# Substitutions in a minibinder against a DksA C4-type domain-containing protein

The target was a DksA C4-type domain-containing protein from Candidatus Wolfebacteria.

Target sequence: MSGDDGLKGIDLRDRIISITAQIKDLQKKRGELLDRLRNECTHEALVQTPCSVSGLDPLPPERMCIICGLSEEGWGSGYKKLSKGTVVRVIENRDEYYRYRELKPLTTVVIPEDMCGKA

Starting binder sequence: GLLSPARARRDVDIFRQEYREAVASGTPINPAEVAEEFAQLVKLILRNVPPELRERAERELAERARRHAGDPESFLRMLRQAREELAALMRALQ

Predicted structure:
């Protein structure tokens, strides 16, 4: 069993190495696609959280493009690239908004069907 | 505590600084958006003021913001005046 276990161990090691290389290749491709998206995005679909309070401090409203993940704060109309898009969702709970923001771009954010193909 | 003139001034000053930076960047500012943003900030500044005392200030400052938001010099002057008005309200209620 030890000789067979040794051969099985080497085979498993080789599979793990192969999978690791595939993951690295996919991560590189994802990064390249994200860079292209960031450079080409028109920011047409936005998520917004309204202003709120943390302790005694007012916090500015924020927007995020659900397509590319660019985010901006709105005090003094700090929305530059994100002023012209459509706010398709308002998330009033700021902790929920931050969880939504943290998932982009690592997850598939559902883009409303009526906006498919506009990016 | 909760009715601090200094904090009211600070909150307006943060907004003014962001507005100055937006103007300096040359990016067009949407007047309706910046007016609404300030109206919402005023509501937050006044959140601990009794409703019968704050509602008139909220309406007046929101209208003033809409009136001046199309002209940066006018809007900055309005922000300076509002800053002191909000602080004076806080001081009167301390």
């Amino acid at each position: 069993m030890s000789g067979d276990d040794g051969l099985k161990g080497i085979d498993l090691r080789d599979r793990i190495i192969s999978i690791t290389a595939q993951i690295k290749d996919l991560q590189k491709k994802r990064g390249e696609l994200l860079d292209r998206l960031r450079n080409e995005c028109t920011h047409e679909a936005l998520v917004q959280t309204p202003c709120s309070v943390s302790g005694l401090d007012p916090l500015p409203p924020e927007r995020m493009c659900i397509i590319c993940g660019l985010s901006e704060e709105g005090w003094g109309s700090g929305y530059k690239k994100l002023s012209k898009g459509t706010v398709v969702r308002v998330i009033e709970n700021r902790d929920e908004y931050y969880r939504y923001r943290e998932l982009k771009p690592l997850t598939t954010v559902v883009i409303p069907e009526d906006m498919c193909g506009k990016a | 505590g909760l009715l601090s003139p200094a904090r009211a001034r600070r909150d307006v000053d943060i907004f003014r600084q962001e507005y100055r930076e937006a103007v300096a960047s040359g990016t067009p500012i949407n007047p309706a958006e910046v007016a609404e943003e300030f109206a919402q900030l005023v509501k937050l500044i006044l959140r601990n003021v009794p409703p019968e005392l704050r509602e008139r200030a909220e309406r007046e400052l929101a209208e003033r913001a809409r009136r001046h938001a199309g002209d940066p010099e006018s809007f900055l002057r309005m922000l300076r005046q509002a800053r002191e008005e909000l602080a004076a309200l806080m001081r009167a209620l301390q």

All structures and binding effects described here were computed, and none was measured.

## Arg10Lys/Glu18Arg

In the binder's first helix, Arg10 formed a salt bridge with target Asp57, and Glu18 grazed target Trp75 and Gly76. Incorporating Arg10Lys/Glu18Arg was predicted to reduce affinity sharply. The variant had no reliable placement on the target, leaving no contacts to explain the loss. The starting sequence remained the working design.

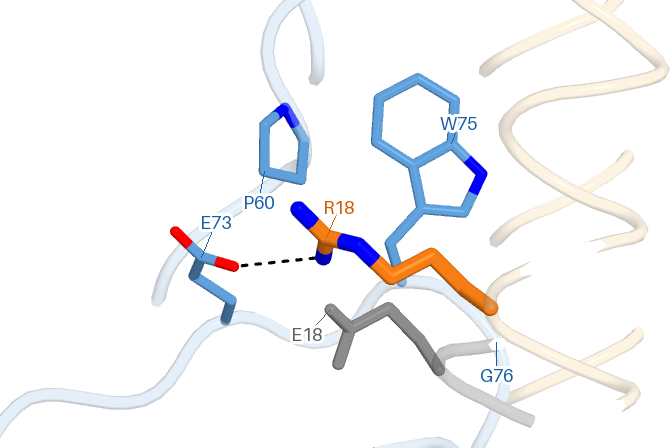
Glu18Arg near target Glu73, Trp75 and Gly76, with the old side chain gray, the new one orange and target residues blue. The close-ups each come from a single predicted structure, whose polar contacts are dashed; the text follows the consensus of the predictions, so the two can differ.

## Glu18Ala/Val34Phe

Binder Glu18 lay at the edge of the interface, while Val34, in the second helix, rested against target Gly76 and Ser77. For the Glu18Ala/Val34Phe variant, the modelled interface bound far worse. No dependable complex emerged, and the pair was dropped. A phenyl ring may have been too bulky so near the target loop, though the alanine could also have contributed.

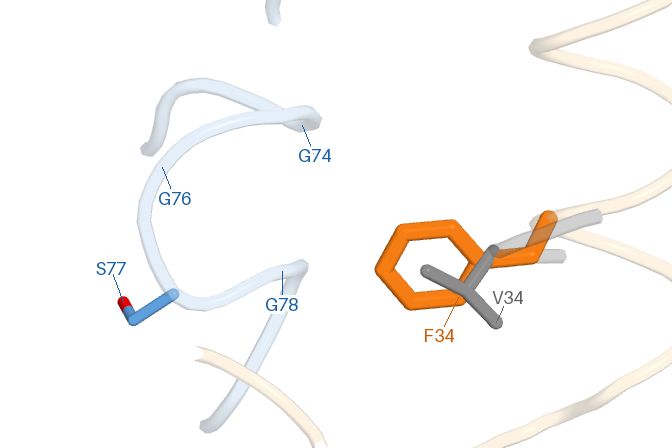
Val34Phe beside target Gly76 and Ser77.

## Ile29Leu/Leu44Val

Ile29, in the binder loop between the first two helices, brushed target Ser77. Leu44, in the second helix, covered target Cys51, Ser52, Val53 and Pro58. What Ile29Leu/Leu44Val did to predicted binding was weaken it greatly. The binding mode became uncertain, and neither substitution was kept. Valine is shorter and less favorable in a helix, so it may have covered leucine's patch poorly.

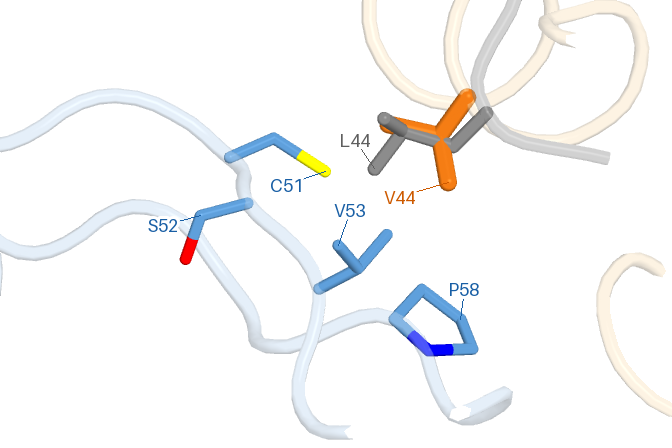
Leu44Val facing target Cys51, Ser52, Val53 and Pro58.

## Tyr19Phe/Glu37Lys

Binder Tyr19 touched target Gly76. Glu37, in the second helix, lay against target Gly74, Trp75 and Ser77 and hydrogen-bonded to the backbone of Gly76 and Ser77. Were the binder to take on Tyr19Phe/Glu37Lys, the expected result would be a large loss of binding. The variant could not be placed with confidence and was discarded. Lysine cannot accept hydrogen bonds from backbone amides, a plausible but unisolated cause.

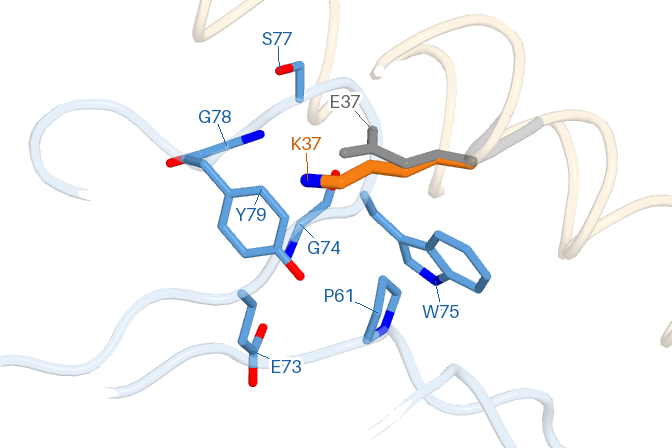
Glu37Lys, overlaid on the working design's pose, near target Gly74, Trp75 and Ser77.

## Gln40Val/Leu44Met

Binder Gln40 contacted target Cys51, one helical turn from Leu44 and its patch around target Val53. The computed binding call for Gln40Val/Leu44Met was a large loss. With no trustworthy arrangement of the chains, the working design stayed. Methionine kept the hydrophobic character, so leucine's shape, glutamine's polar reach or both may have mattered.

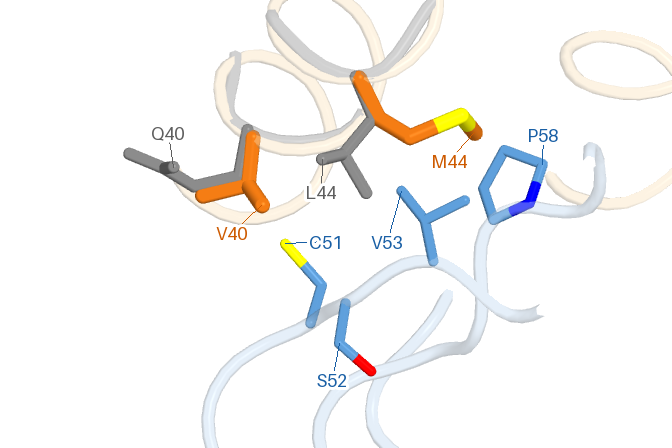
Gln40Val/Leu44Met, overlaid on the working design's pose, near target Cys51, Ser52, Val53 and Pro58.

## Arg7Gln/Val34Pro

Early in the binder's first helix, Arg7 leaned on target Leu56 and paired with Asp57. Binder Val34 met target Gly76 and Ser77. Incorporating Arg7Gln/Val34Pro was predicted to lower affinity severely. The complex was unresolved, and the pair was set aside. Glutamine removed a charge, and proline, lacking a backbone amide hydrogen, may have distorted the second helix.

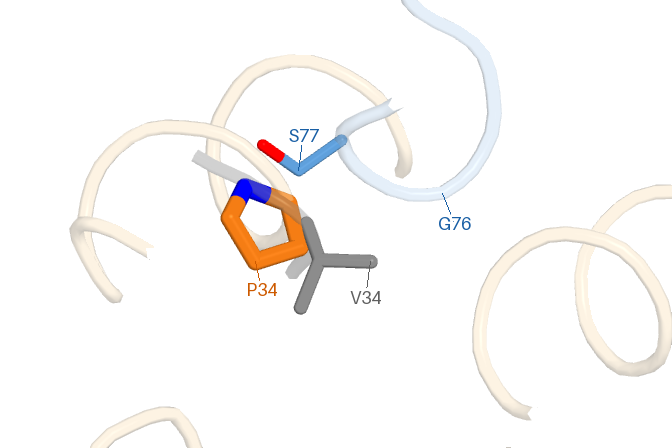
Val34Pro next to target Gly76 and Ser77.

## Asp11Phe/Leu44Gln

Binder Asp11, in the first helix, touched target Pro58, as did Leu44 from the second. For the Asp11Phe/Leu44Gln variant, the interface was predicted to bind much worse. It had no convincing docked position and was not retained. A polar glutamine probably suited the largely nonpolar patch under Leu44 badly, which could have masked any effect of the phenylalanine.

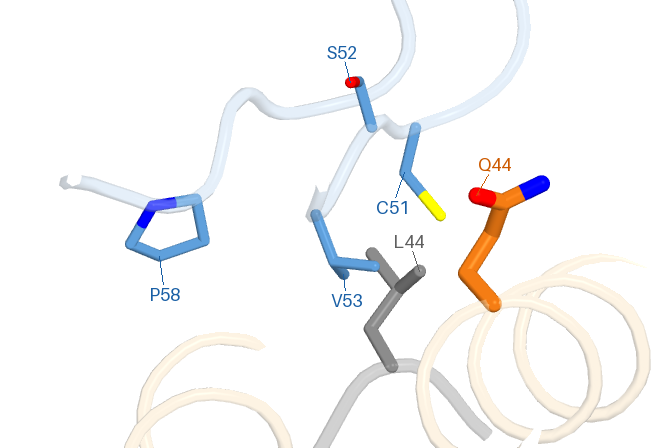
Leu44Gln opposite target Cys51, Ser52, Val53 and Pro58.

## Arg7Tyr/Arg47Pro

Binder Arg7 engaged target Leu56 and Asp57. Arg47, late in the second helix, lay against target Val53 and hydrogen-bonded to the Leu56 backbone. What Arg7Tyr/Arg47Pro did to modelled binding was weaken it drastically. No credible complex formed, and both arginines stayed. Tyrosine could not replace the salt bridge, and proline may have disrupted the end of the helix.

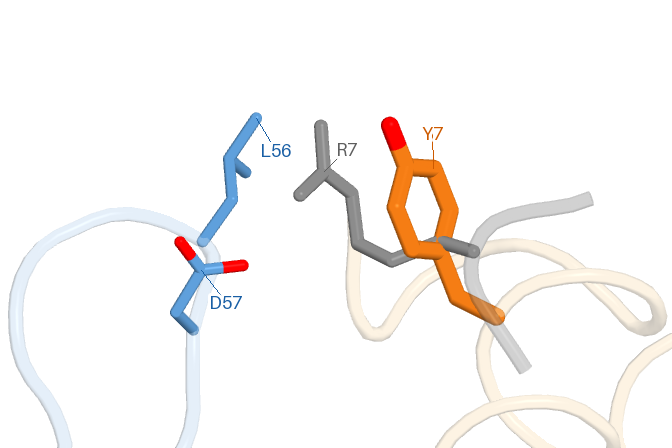
Arg7Tyr beside target Leu56 and Asp57.

## Phe15Tyr/Val34Ala

Binder Phe15 sat against target Trp75 and Gly76, and Val34 against Gly76 and Ser77. Were the binder to take on Phe15Tyr/Val34Ala, the predicted result would be a steep loss of binding. Its position on the target was undefined, and it was dropped. Larger, smaller and helix-breaking replacements for Val34 had now all fared badly, suggesting a snug fit, although each had a companion substitution.

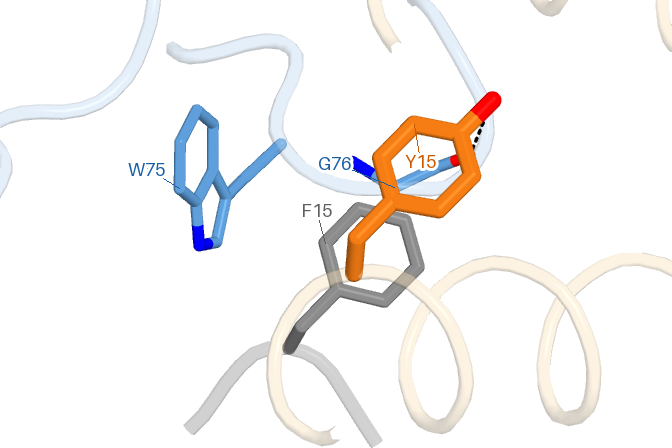
Phe15Tyr near target Trp75 and Gly76.

## Asp11Trp/Glu18Arg

Binder Asp11 contacted target Pro58, and Glu18 only skimmed target Trp75 and Gly76. The computed binding call for Asp11Trp/Glu18Arg was a gain, and this became the working design.

Trp11 spread over target Val53 and Pro58 and hydrogen-bonded to the Leu56 backbone. Arg18 formed a salt bridge with target Glu73 and lay along Trp75. Binder Ile14 gained contact with target Asp57 and Pro58, while Leu44 lost Pro58. Both substitutions plausibly helped, each replacing an acid near an acidic target residue with a better-matched side chain. Arg18 had not sufficed alongside Lys10, however, so the gain may have depended on Trp11.

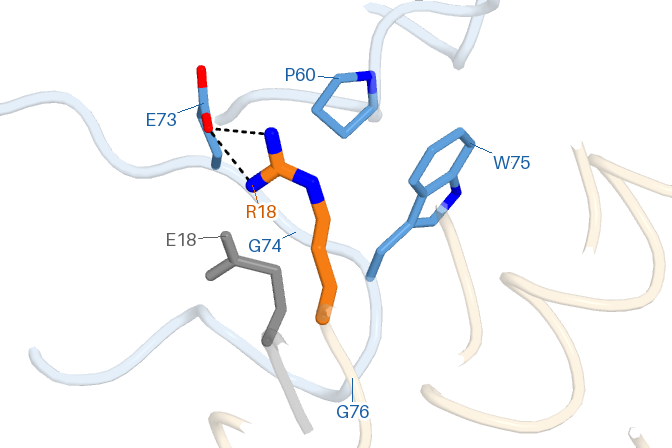
Glu18Arg near target Glu73, Gly74, Trp75 and Gly76.

## Arg10Lys/Glu33Asn

Binder Arg10 paired with target Asp57, and Glu33, in the second helix, paired with target Arg63. Incorporating Arg10Lys/Glu33Asn was predicted to leave affinity about the same, so the working design stood.

Lys10 made no lasting contact, and Trp11 lost its backbone hydrogen bond. Asn33 nestled against target Gly78 and hydrogen-bonded to Arg63 and the backbone of Gly78 and Ser83. Gains at this loop may have offset losses around the first helix.

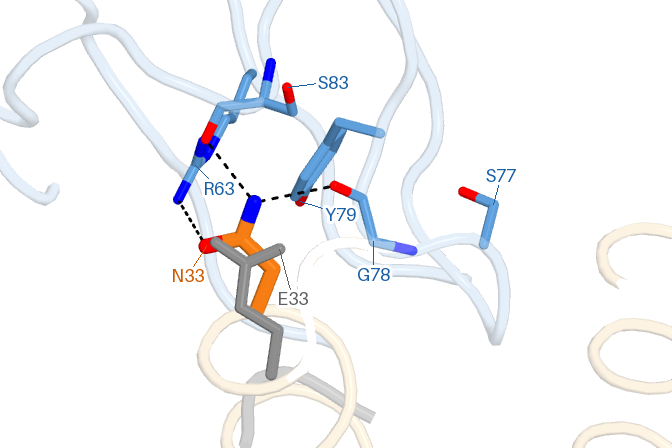
Glu33Asn among target Arg63, Gly78 and Ser83.

## Arg18Leu/Arg47Tyr

Binder Arg18 engaged target Glu73 and Trp75, whereas Arg47 now only grazed target Val53. For the Arg18Leu/Arg47Tyr variant, the computed interface bound far worse, and it was rejected.

Leu18 still touched Trp75 but could not pair with Glu73, and Tyr47 found no stable partner. Binder Glu37 also lost its hydrogen bond to the Trp75 backbone. The missing salt bridge seemed the likeliest cause, since Arg47 had been making so little contact.

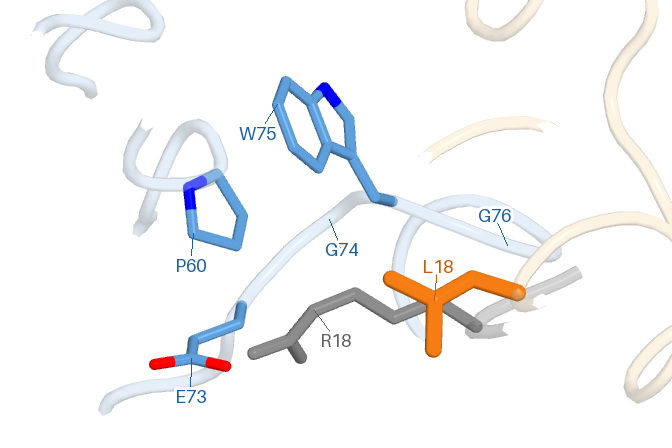
Arg18Leu near target Glu73 and Trp75.

## Arg10Lys/Glu37Asn

Binder Arg10 was paired with target Asp57. Glu37 lay against target Gly74 and Trp75 and hydrogen-bonded to the backbone of Trp75 and Gly76. What Arg10Lys/Glu37Asn did to predicted binding was strengthen it, and both were carried forward.

Lys10 kept the salt bridge this time. Asn37 contacted target Pro61 and Gly74 and hydrogen-bonded to the Gly74 backbone, while binder Asn30 and Glu33 gained hydrogen bonds to target Ser83. A short, neutral amide may have let the loop settle more closely. Lys10 had accompanied a loss, no change and now a gain, making Asn37 the likelier, though unproven, contributor.

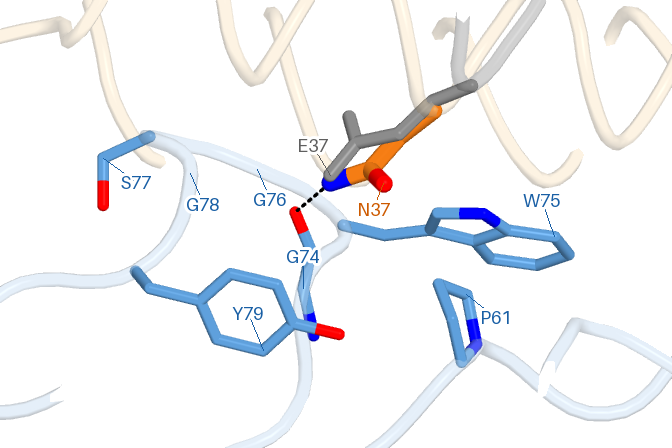
Glu37Asn beside target Pro61, Gly74, Trp75 and Gly76.

## Gln40His/Leu44Phe

Binder Gln40 now hydrogen-bonded to the backbone of target Cys51, and Leu44 covered target Cys51, Ser52 and Val53. Were the binder to take on Gln40His/Leu44Phe, the modelled result would be a major loss of binding. The pair was not kept.

His40 made no persistent contact. Phe44 touched the same residues as leucine, but binder Leu41 lost target Pro58 and Trp11 lost target Asp57. The rigid ring may have wedged the surfaces apart, consistent with the poor showing of every variant that replaced Leu44.

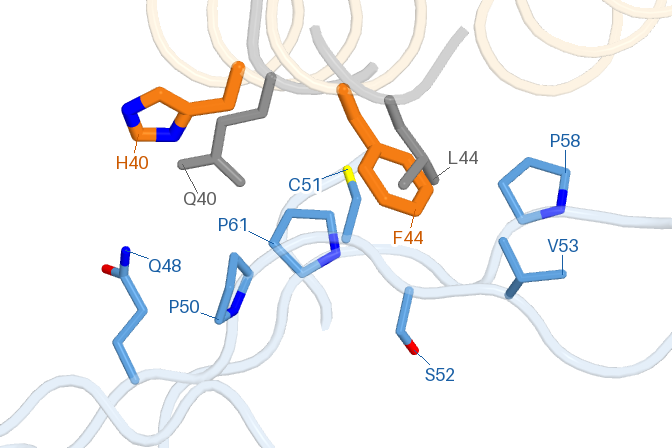
Gln40His/Leu44Phe near target Cys51, Ser52, Val53 and Pro58.

## Pro28His/Gln40Leu

Pro28, in the binder's loop, brushed target Ser77, and Gln40 bonded to the target Cys51 backbone. The predicted binding call for Pro28His/Gln40Leu was essentially no change, and the working design was retained.

His28 remained marginal. Leu40 traded the hydrogen bond for nonpolar contact with target Pro50 and Pro61, apparently an even exchange. That suggested the hydrogen bond was replaceable, and that the earlier losses with valine or histidine here could have owed much to the accompanying Leu44 substitutions.

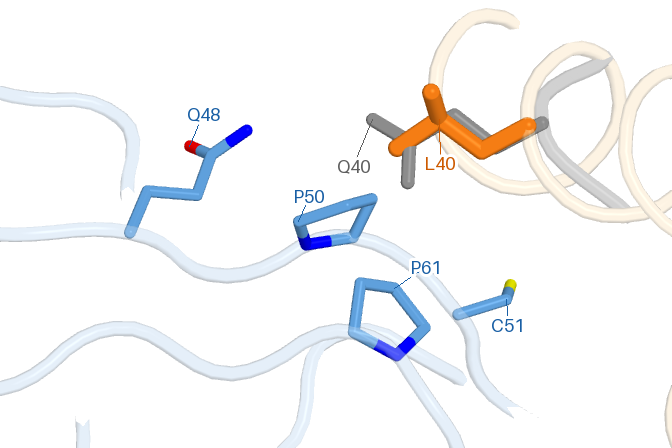
Gln40Leu near target Pro50, Cys51 and Pro61.

## Arg7Gln/Arg18Gly

Binder Arg7 rested on target Leu56, and Arg18 engaged target Glu73 and Trp75. Incorporating Arg7Gln/Arg18Gly was expected to reduce affinity greatly, and both arginines were kept.

Gln7 scarcely reached Leu56, Gly18 only skimmed the Trp75 loop, and Trp11 lost its hydrogen bond to the target backbone. Glycine may also have loosened the helix. As with Leu18, a large predicted loss accompanied removal of the Glu73 salt bridge, although Gln7 may have shared responsibility.

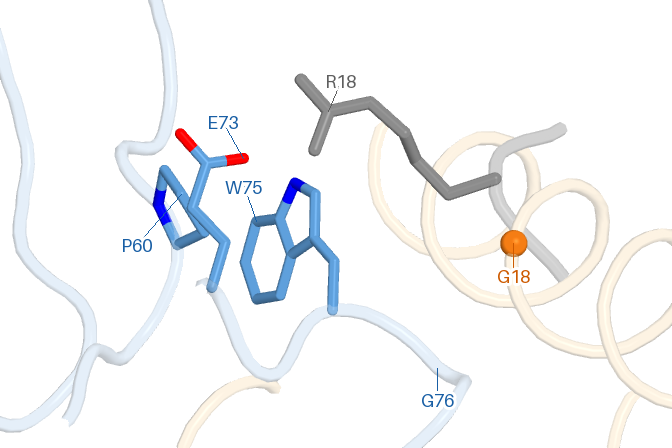
Arg18Gly near target Glu73, Trp75 and Gly76.

## Glu33Asn/Asn48Gly

Binder Glu33 paired with target Arg63, and touched and hydrogen-bonded to both Tyr79 and Ser83. Asn48, in the loop after the second helix, had no regular target contact. For the Glu33Asn/Asn48Gly variant, the modelled interface bound better, and it became the working design.

Asn33 gave up the salt bridge but tucked against target Gly78, hydrogen-bonding to the backbone of Gly78 and Ser83. Binder Asn30 lost its hydrogen bond to Ser83, and Gly48 stayed off the target. The contacts alone did not explain the gain. Asn33 had been part of a neutral pair earlier, so it may have worked better beside Asn37, or glycine may have eased the turn out of the helix.

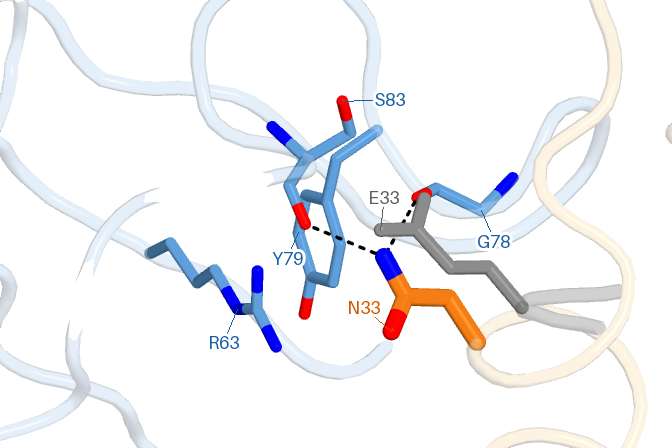
Glu33Asn among target Arg63, Gly78, Tyr79 and Ser83.

## The final design

The best design overall carried Arg10Lys/Asp11Trp/Glu18Arg/Glu33Asn/Glu37Asn/Asn48Gly. It was predicted to bind far better than the starting design, with a confidently modelled interface.

Final binder sequence: GLLSPARARKWVDIFRQRYREAVASGTPINPANVAENFAQLVKLILRGVPPELRERAERELAERARRHAGDPESFLRMLRQAREELAALMRALQ

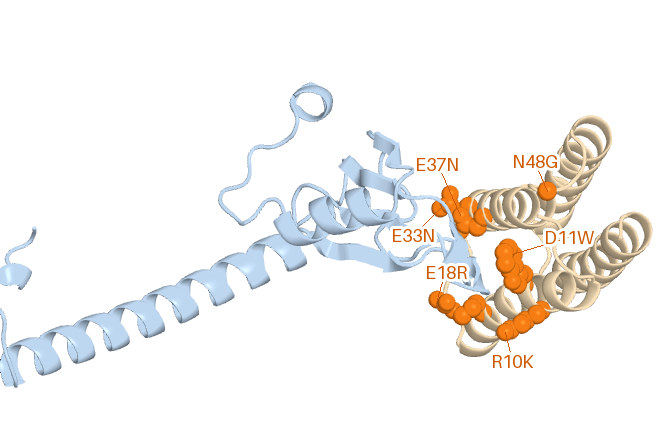
The whole final complex, with the target pale blue, the binder pale orange and side chains that differ from the start as orange spheres.

## What the predictions favored for this target

Substitutions always came in pairs, so these preferences were inferred. Along the binder's first helix, the predictions favored tryptophan at 11, covering target Val53 and Pro58 and bonding to the Leu56 backbone. With it they favored arginine at 18, reaching target Glu73 and Trp75. Either arginine or lysine at 10 could pair with target Asp57. Binder Arg7 lay on target Leu56, while Ile14 and Phe15 supplied nonpolar contact with Trp75.

Facing the target's glycine-rich loop from Gly74 to Ser83, the favored side chains were compact: asparagines at 33 and 37 to hydrogen-bond with the backbone, and valine at 34 against Ser77. Further along the second helix, leucine at 44 best suited target Cys51, Ser52 and Val53, with Leu41 against Pro58. Position 40 tolerated glutamine or leucine.

The predictions argued against removing Arg7 or Arg18, replacing Val34 or Leu44, putting lysine at 37, and introducing proline into the second helix.